The target is an orphan protein from Pseudoalteromonas.

Target sequence: MLENTKLIDLVFGRIVKTVLKLILKFLQQNAEHIYCEFSMSYNYNGSLIQIAHPVQSISVNKSNVIFADKTGLKNTRFATNSDARLFVNWLKTS

Starting minibinder sequence: MHTYIAEIVNKKGFPVLTVRLKIPLSYKKIKEIFSKGLKELKRLYRENIGPDPDPDFYLRIEQLA

Structure prediction before any mutation:
Amino acid sequence: MLENTKLIDLVFGRIVKTVLKLILKFLQQNAEHIYCEFSMSYNYNGSLIQIAHPVQSISVNKSNVIFADKTGLKNTRFATNSDARLFVNWLKTS
Amino acid sequence: MHTYIAEIVNKKGFPVLTVRLKIPLSYKKIKEIFSKGLKELKRLYRENIGPDPDPDFYLRIEQLA
């Protein structure tokens, strides 16, 4: 059992990515001409940060993360530099 | 060819993932595929985060066209 909120949020983010990949795989196995747009949520201290893929750019200044996704430019401020880095790593990992 | 918006949603009503699809599959098949995804989400949550509390995730699927 995870005891740390940061670890829980990180693990949950990985689970969401895994499940989305599985769903996309099943869709592709059942049809050839698929158009899809997808978004995922990253949980941070009980709040959800919505990411409408694809992420086009990421800019980091200490605890402030600015990223561009399909809906435009988003600015997310974290409590610590470490929290921001975890989010950025999650954005970058497939 | 059909258009769907399909989501896995947490107990507070917020989507944790959303897929907007244009695909030649029936609603029944889309529900079947997303039900497998939901089942896997619940399994991974239980195994990696813990048995308590098991958050009630659910499907929200709408055919738009």
């Amino acid at each position: 059992m995870l005891e740390n909120t940061k670890l829980i949020d990180l693990v949950f983010g990985r689970i969401v990515k895994t499940v989305l990949k599985l769903i996309l795989k099943f869709l592709q196995q059942n049809a050839e001409h698929i158009y899809c747009e997808f978004s995922m949520s990253y949980n941070y201290n009980g709040s959800l940060i919505q990411i409408a893929h694809p992420v086009q750019s990421i800019s980091v200044n200490k605890s402030n993360v600015i990223f561009a996704d399909k809906t435009g430019l988003k600015n997310t401020r974290f409590a610590t530099n470490s929290d921001a880095r975890l989010f950025v790593n999650w954005l970058k990992t497939s | 060819m059909h258009t769907y918006i399909a989501e896995i949603v947490n107990k507070k009503g917020f989507p944790v993932l959303t897929v907007r699809l244009k695909i030649p599959l029936s609603y029944k098949k889309i529900k079947e595929i997303f039900s497998k995804g939901l089942k896997e989400l619940k399994r991974l949550y239980r195994e990696n985060i813990g048995p308590d509390p098991d958050p009630d995730f659910y499907l929200r699927i709408e055919q738009l066209a």

Every structure and binding outcome here is a computed prediction, and none has been measured in an experiment.

## Mutant 1

Where do the binder substitutions V16→T, L17→F, E40→I and L41→F belong: stronger binding, weaker binding or no change?

Prediction: essentially no change, so the starting design remains the reference. On the binder's second strand, T16 keeps the backbone hydrogen bond to target S41, and F17 adds target V19, I23 and M40 to its contacts. On the binder's helix, I40 gains target F26, while F41 spreads from target V19 to F12, I15 and V16. The contacts do not explain why this extra packing brings no gain.

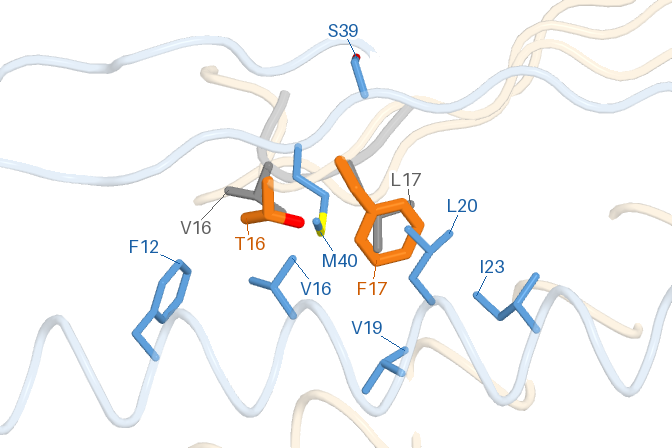
Binder L17→F and V16→T near target F12, V16, V19 and L20, with old side chains gray, new ones orange and target residues blue. In every panel, a dashed line is a polar contact in that particular model; the text follows the consensus of the predictions, so the two can differ.

## Mutant 2

Do L25→Y, I33→F and I49→W weaken binding?

Prediction: yes, greatly. In a binder loop, Y25 trades packing against target A31 for hydrogen bonds to the target backbone. On the helix, F33 loses target N30 and W49 adds target I15, while binder Y45 leaves target F12. The larger rings may disturb a fit that suited smaller side chains.

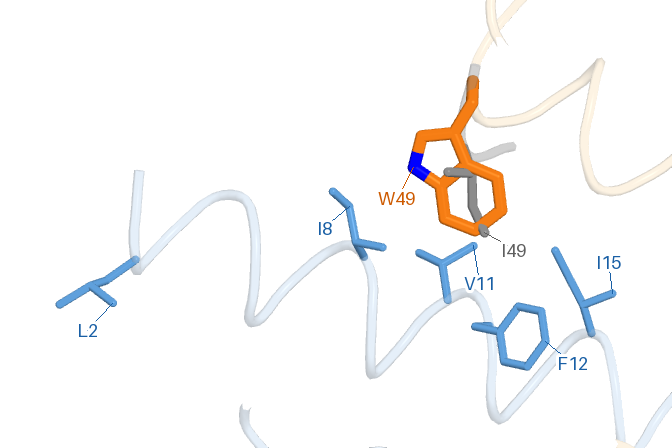
Binder I49→W beside target I8, V11, F12 and I15.

## Mutant 3

I8→D, F34→L and I49→E: good or bad for binding?

Prediction: very bad, with no reliable placement on the target. In the reference, binder F34 meets target I23, binder I49 rests on target I8, V11 and F12, and the first strand's I8 grazes target V19 and I23. Two acids in such oily surroundings are plausibly costly, since burial strips away their water.

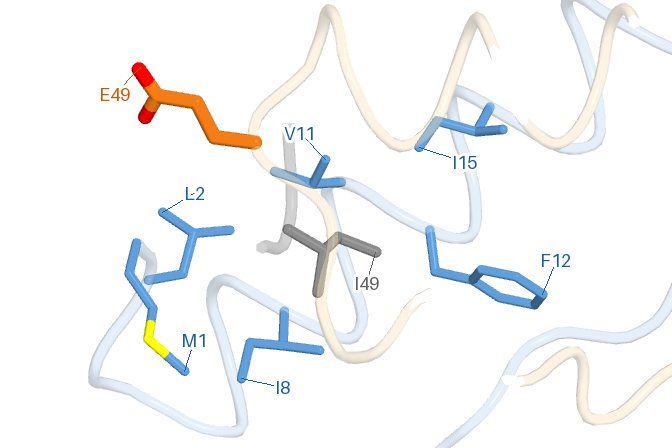
Binder I49→E, laid onto the reference pose, near target I8, V11 and F12.

## Mutant 4

How do R20→E, L21→Q, I23→M and K36→G alter recognition of the target?

Prediction: recognition worsens. On the binder strand, E20 keeps its backbone bond to target E37 but brings like charges together. Polar Q21 only brushes target L27 and C36, where leucine packed, and M23 loses target A31. On the helix, G36 gives up target F26. Repulsion and thinner packing could both contribute.

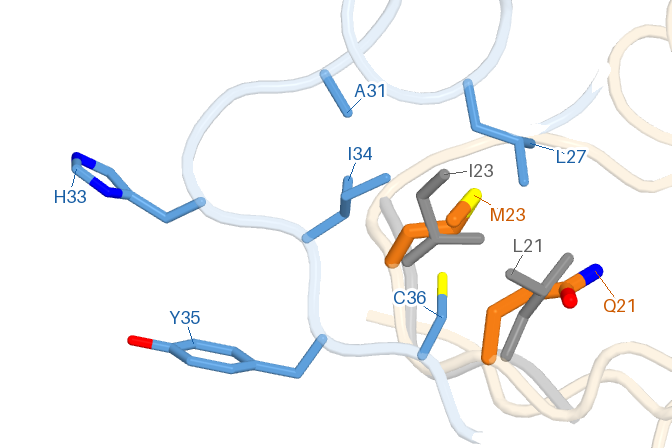
Binder I23→M and L21→Q near target L27, A31, I34 and C36.

## Mutant 5

Before we order V19→I, K22→S, P24→D and K36→L, do they hurt binding?

Prediction: no, they are about neutral, and the reference stands. Binder I19 gains packing on target L20 and I23. Binder S22 keeps its backbone bond to target Y35 but loses the packing there, and the loop's D24 leaves target A31. Binder L36 meets target F26 as lysine did. Gains and losses may cancel.

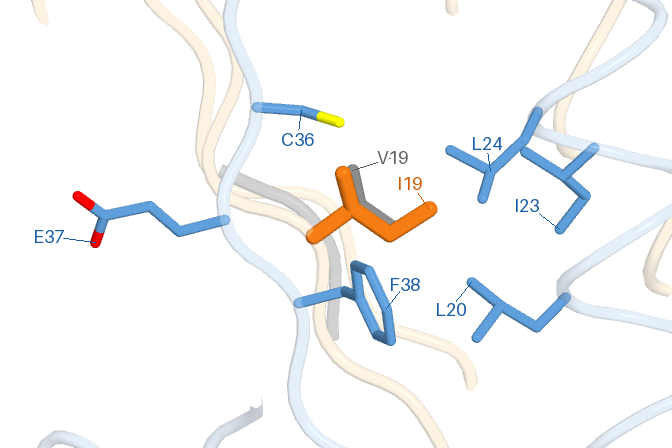
Binder V19→I near target L20, I23 and C36.

## Mutant 6

Stronger, weaker or unchanged: how would you sort L17→A, L41→Y and L44→F?

Prediction: much weaker, and no dependable complex emerges. The three reference leucines cover target V16 and L20, V19, and I15 and T18, respectively. Alanine may leave a hollow under the strand, and tyrosine may push a hydroxyl into a nonpolar patch.

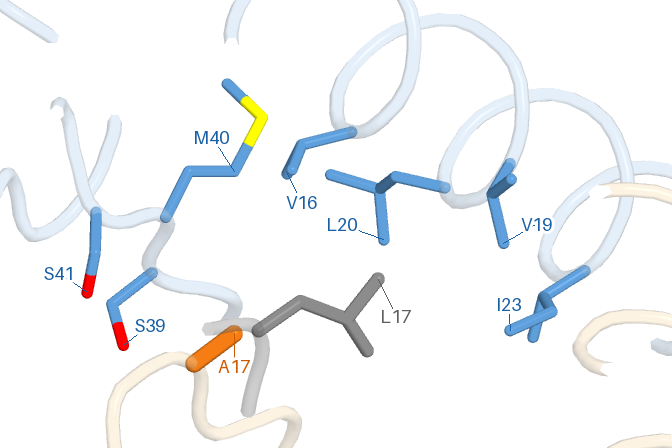
Binder L17→A, laid onto the reference pose, near target V16, V19 and L20.

## Mutant 7

Do T18→V, I23→V and F34→Y make a weaker binder?

Prediction: yes, weaker. Binder position 18 abandons its backbone bond to target S39 for one to I58, and packs against target I58 and K92, suggesting a shifted binding mode. Binder V23 retains target I34 but loses L27 and A31, while binder Y34 still meets target I23.

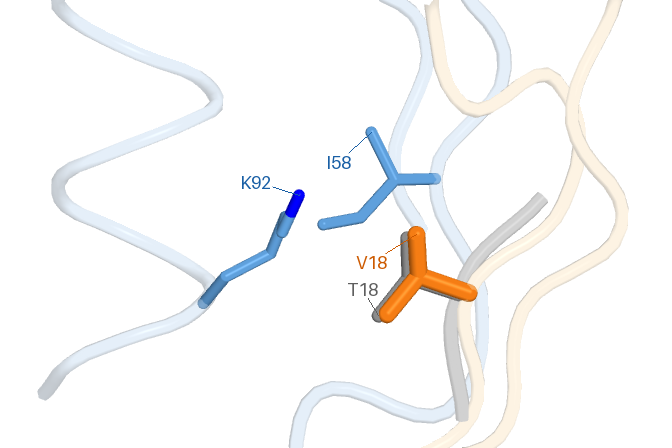
Binder T18→V near target I58 and K92, with the old binder laid onto the new pose.

## Mutant 8

Are I8→L, P15→H, V16→T and R20→L a good idea for binding?

Prediction: no, binding drops. The loop's H15 lies against target D9 and F12 but loses proline's backbone bond to target S41. Binder T16 adds a bond to that serine and leaves target F12. Binder L20 adds packing on target E37, and binder L8 has no lasting contact. The strand's entry onto the target may be less well seated.

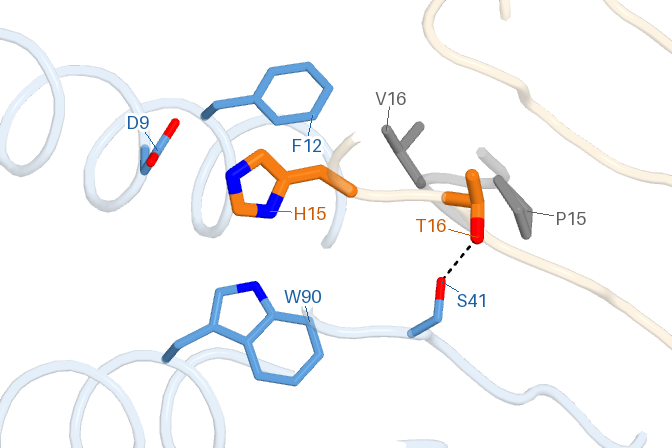
Binder P15→H and V16→T near target D9, F12 and S41, with the old binder laid onto the new pose.

## Mutant 9

What do R20→I, K22→Q and L44→F do to recognition?

Prediction: it stays about the same, as does the reference. Binder I20 and Q22 preserve the backbone bonds to target E37 and Y35, which need no particular side chain. Binder F44 adds target V19 and L22 to I15 and T18. Phenylalanine fits here, so it is unlikely to explain mutant 6 alone.

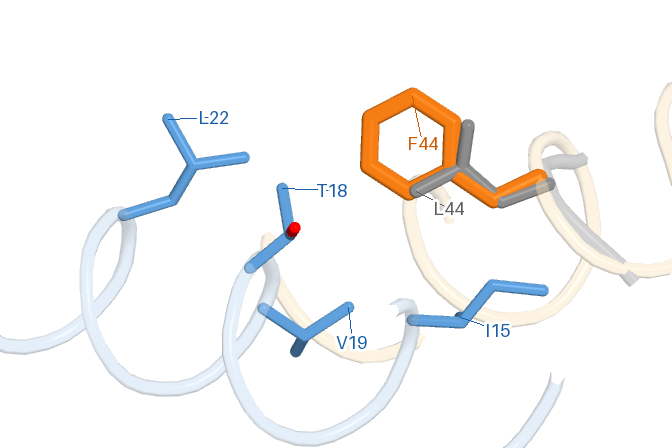
Binder L44→F beside target I15, T18, V19 and L22.

## Mutant 10

Would binding suffer if we ordered F14→R, V19→T and K36→I?

Prediction: no, it improves, and this becomes the reference. The loop's R14 loosens its contact with target L48, binder T19 settles against target C36, and binder I36 keeps target F26. Nearby, binder P15 gains a backbone bond to target Q50, and binder R20 packs on target E37. The strand may sit better, though no single substitution can be credited.

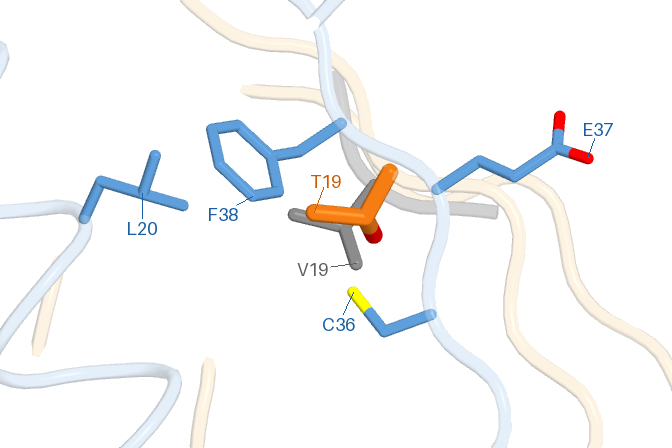
Binder V19→T near target C36, E37 and F38.

## Mutant 11

Which bin takes L25→Y, K29→Y and F34→A: stronger, weaker or no change?

Prediction: far weaker, with no convincing bound arrangement. Reference L25 packs against target N30 and A31, and the helix's K29 skims target N30. Alanine at binder position 34 removes the ring that covered target I23, perhaps leaving a cavity. Y25 has now appeared in two large losses, though never alone.

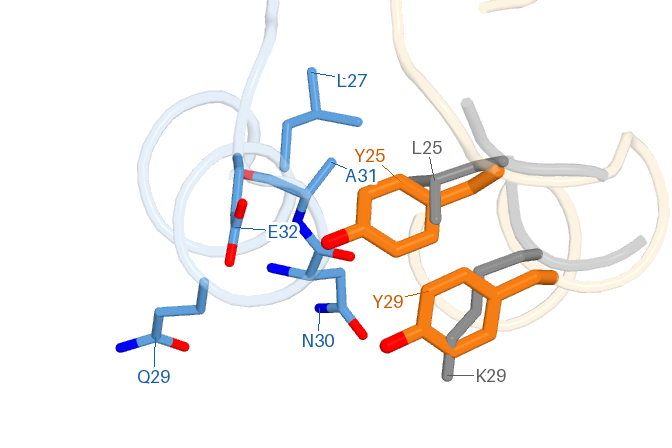
Binder L25→Y and K29→Y, laid onto the reference pose, near target N30 and A31.

## Mutant 12

Is the binder weaker with T19→V, K22→P and L41→F?

Prediction: no, stronger, and all three enter the reference. Binder V19 keeps target C36. Binder P22, lacking an amide hydrogen, loses the backbone bond to target Y35. Binder F41 extends from target V19 across F12, I15 and V16, and binder N48 gains target V11. The ring may help, but it made the same contacts in neutral mutant 1, so context seems to matter.

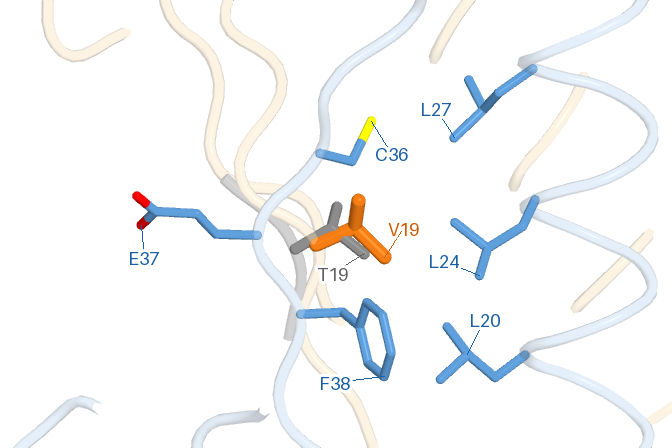
Binder T19→V near target L20, C36 and F38.

## Mutant 13

L17→M, I23→E, L44→V and Y45→W: good or bad for binding?

Prediction: bad, affinity falls. Binder M17 adds target V16, V44 keeps target I15, and W45 reaches I15 as well as target F12. However, acidic E23 loses target I34, binder I49 leaves target F12, and binder P15 loses its bond to target S41. Those losses may outweigh the additions.

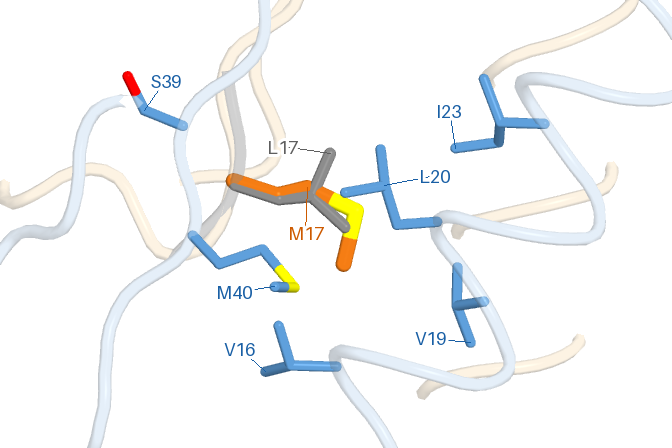
Binder L17→M near target V16, V19 and L20.

## Mutant 14

How does recognition respond to N10→S, G37→P, F41→L and R46→K?

Prediction: it worsens sharply. Binder L41 retains only target V19, giving up F12, I15 and V16. Binder P37 gains target L22, I23 and F26, but proline within a helix tends to bend it. Neither the loop's S10 nor the helix's K46 holds a contact. Helix strain and the missing ring are the likeliest causes.

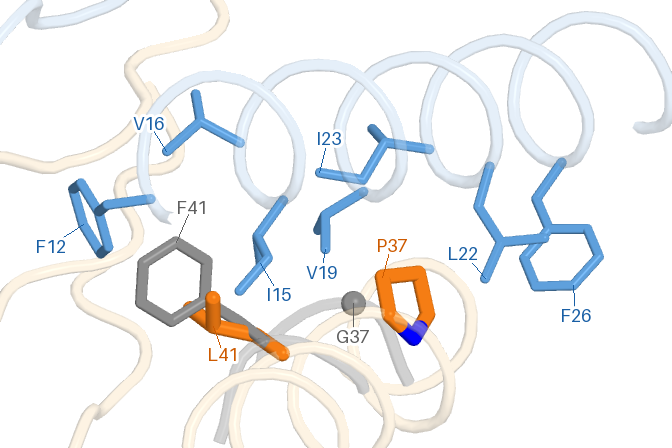
Binder F41→L and G37→P along target F12, I15, V19, I23 and F26.

## Mutant 15

Before ordering L25→A, L44→I and Y45→F, should we expect them to hurt binding?

Prediction: yes, binding suffers. Binder A25 no longer reaches target N30. Binder I44 keeps target I15, but binder F45 moves from target F12 to I15, and binder I49 loses both. Even conservative substitutions seem able to unsettle this end of the helix.

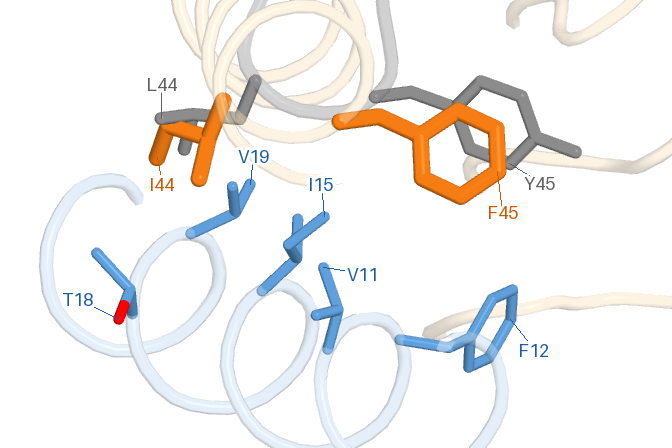
Binder L44→I and Y45→F near target F12, I15 and T18.

## Mutant 16

Do I8→T, R14→N and I36→S count as stronger, weaker or unchanged?

Prediction: much weaker, and the binder cannot be placed with confidence. The reference residues only graze the target: position 8 at V19 and I23, position 14 at L48, and position 36 at L22 and F26. Such light contacts do not explain the loss; the binder's own fold may be affected.

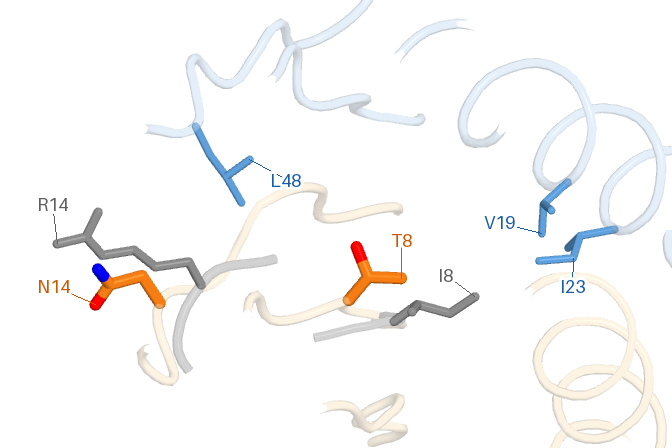
Binder I8→T and R14→N, laid onto the reference pose, near target V19, I23 and L48.

## Mutant 17

Do I23→V, P24→D, I36→K and D56→E weaken the binder?

Prediction: no, they strengthen it, giving a new reference. Restored binder K36 packs on target F26, probably through its hydrocarbon stem, and binder L17 regains target V16. Binder V23 eases off target I34, while loop residues D24 and E56 make no lasting contact. V23 also appeared in weaker mutant 7 and D24 in neutral mutant 5, so the source of the gain is uncertain.

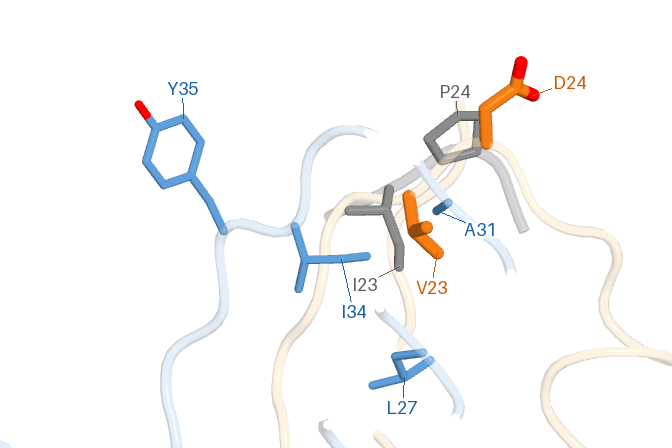
Binder I23→V and P24→D near target A31 and I34.

## Mutant 18

Are I8→V, N10→H, V19→S and K29→R good or bad for binding?

Prediction: very bad. Binder R29 gains a hydrogen bond to target N30, but V8 and H10 lose their faint contacts. Binder S19 shifts from target C36 to F38, and binder L17 loses target V16 and V19. Valine, isoleucine and threonine are all tolerated at binder position 19, so serine may lack the branched bulk that supports this strand.

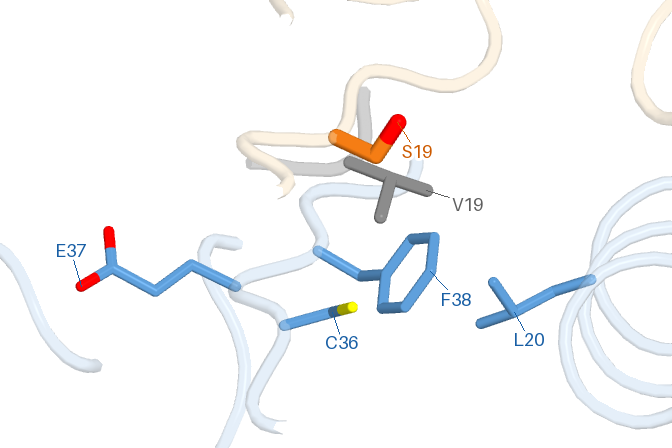
Binder V19→S near target C36, E37 and F38.

## What the target wants

The best design overall is mutant 17, predicted to bind far better than the start, with a confidently modelled interface. Its net substitutions are F14→R, K22→P, I23→V, P24→D, L41→F and D56→E.

Final sequence: MHTYIAEIVNKKGRPVLTVRLPVDLSYKKIKEIFSKGLKEFKRLYRENIGPDPDPEFYLRIEQLA

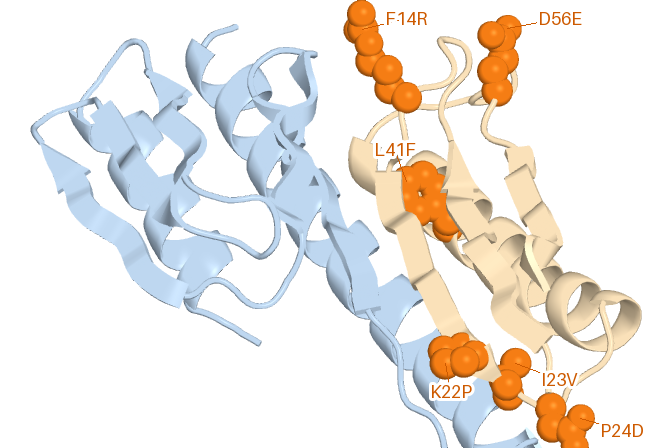
The final complex, with the target pale blue, the binder pale orange and side chains that differ from the start as orange spheres.

The predictions favor a binder strand whose positions 16, 18 and 20 form backbone bonds with target S41, S39 and E37, with P15 leading in. They favor a sizeable hydrophobic residue at binder position 17, a β-branched one at 19 and leucine at 21.

They also favor a largely nonpolar binder helix lying along the target's helical surface. Binder I33 and F34 cover target I23, F26 and L27, while binder F41, L44, Y45 and I49 cover the stretch from target V11 to V19. Binder positions 14, 22 and 24 accept varied side chains.

Every mutant combines substitutions, so the cautions are inferences. The predictions discourage replacing binder I8, L25, F34, Y45 or I49, since every mutant that does so fares worse. They also weigh against acids on the nonpolar face or opposite target E37, very small residues at binder positions 17 and 19, and proline within the helix.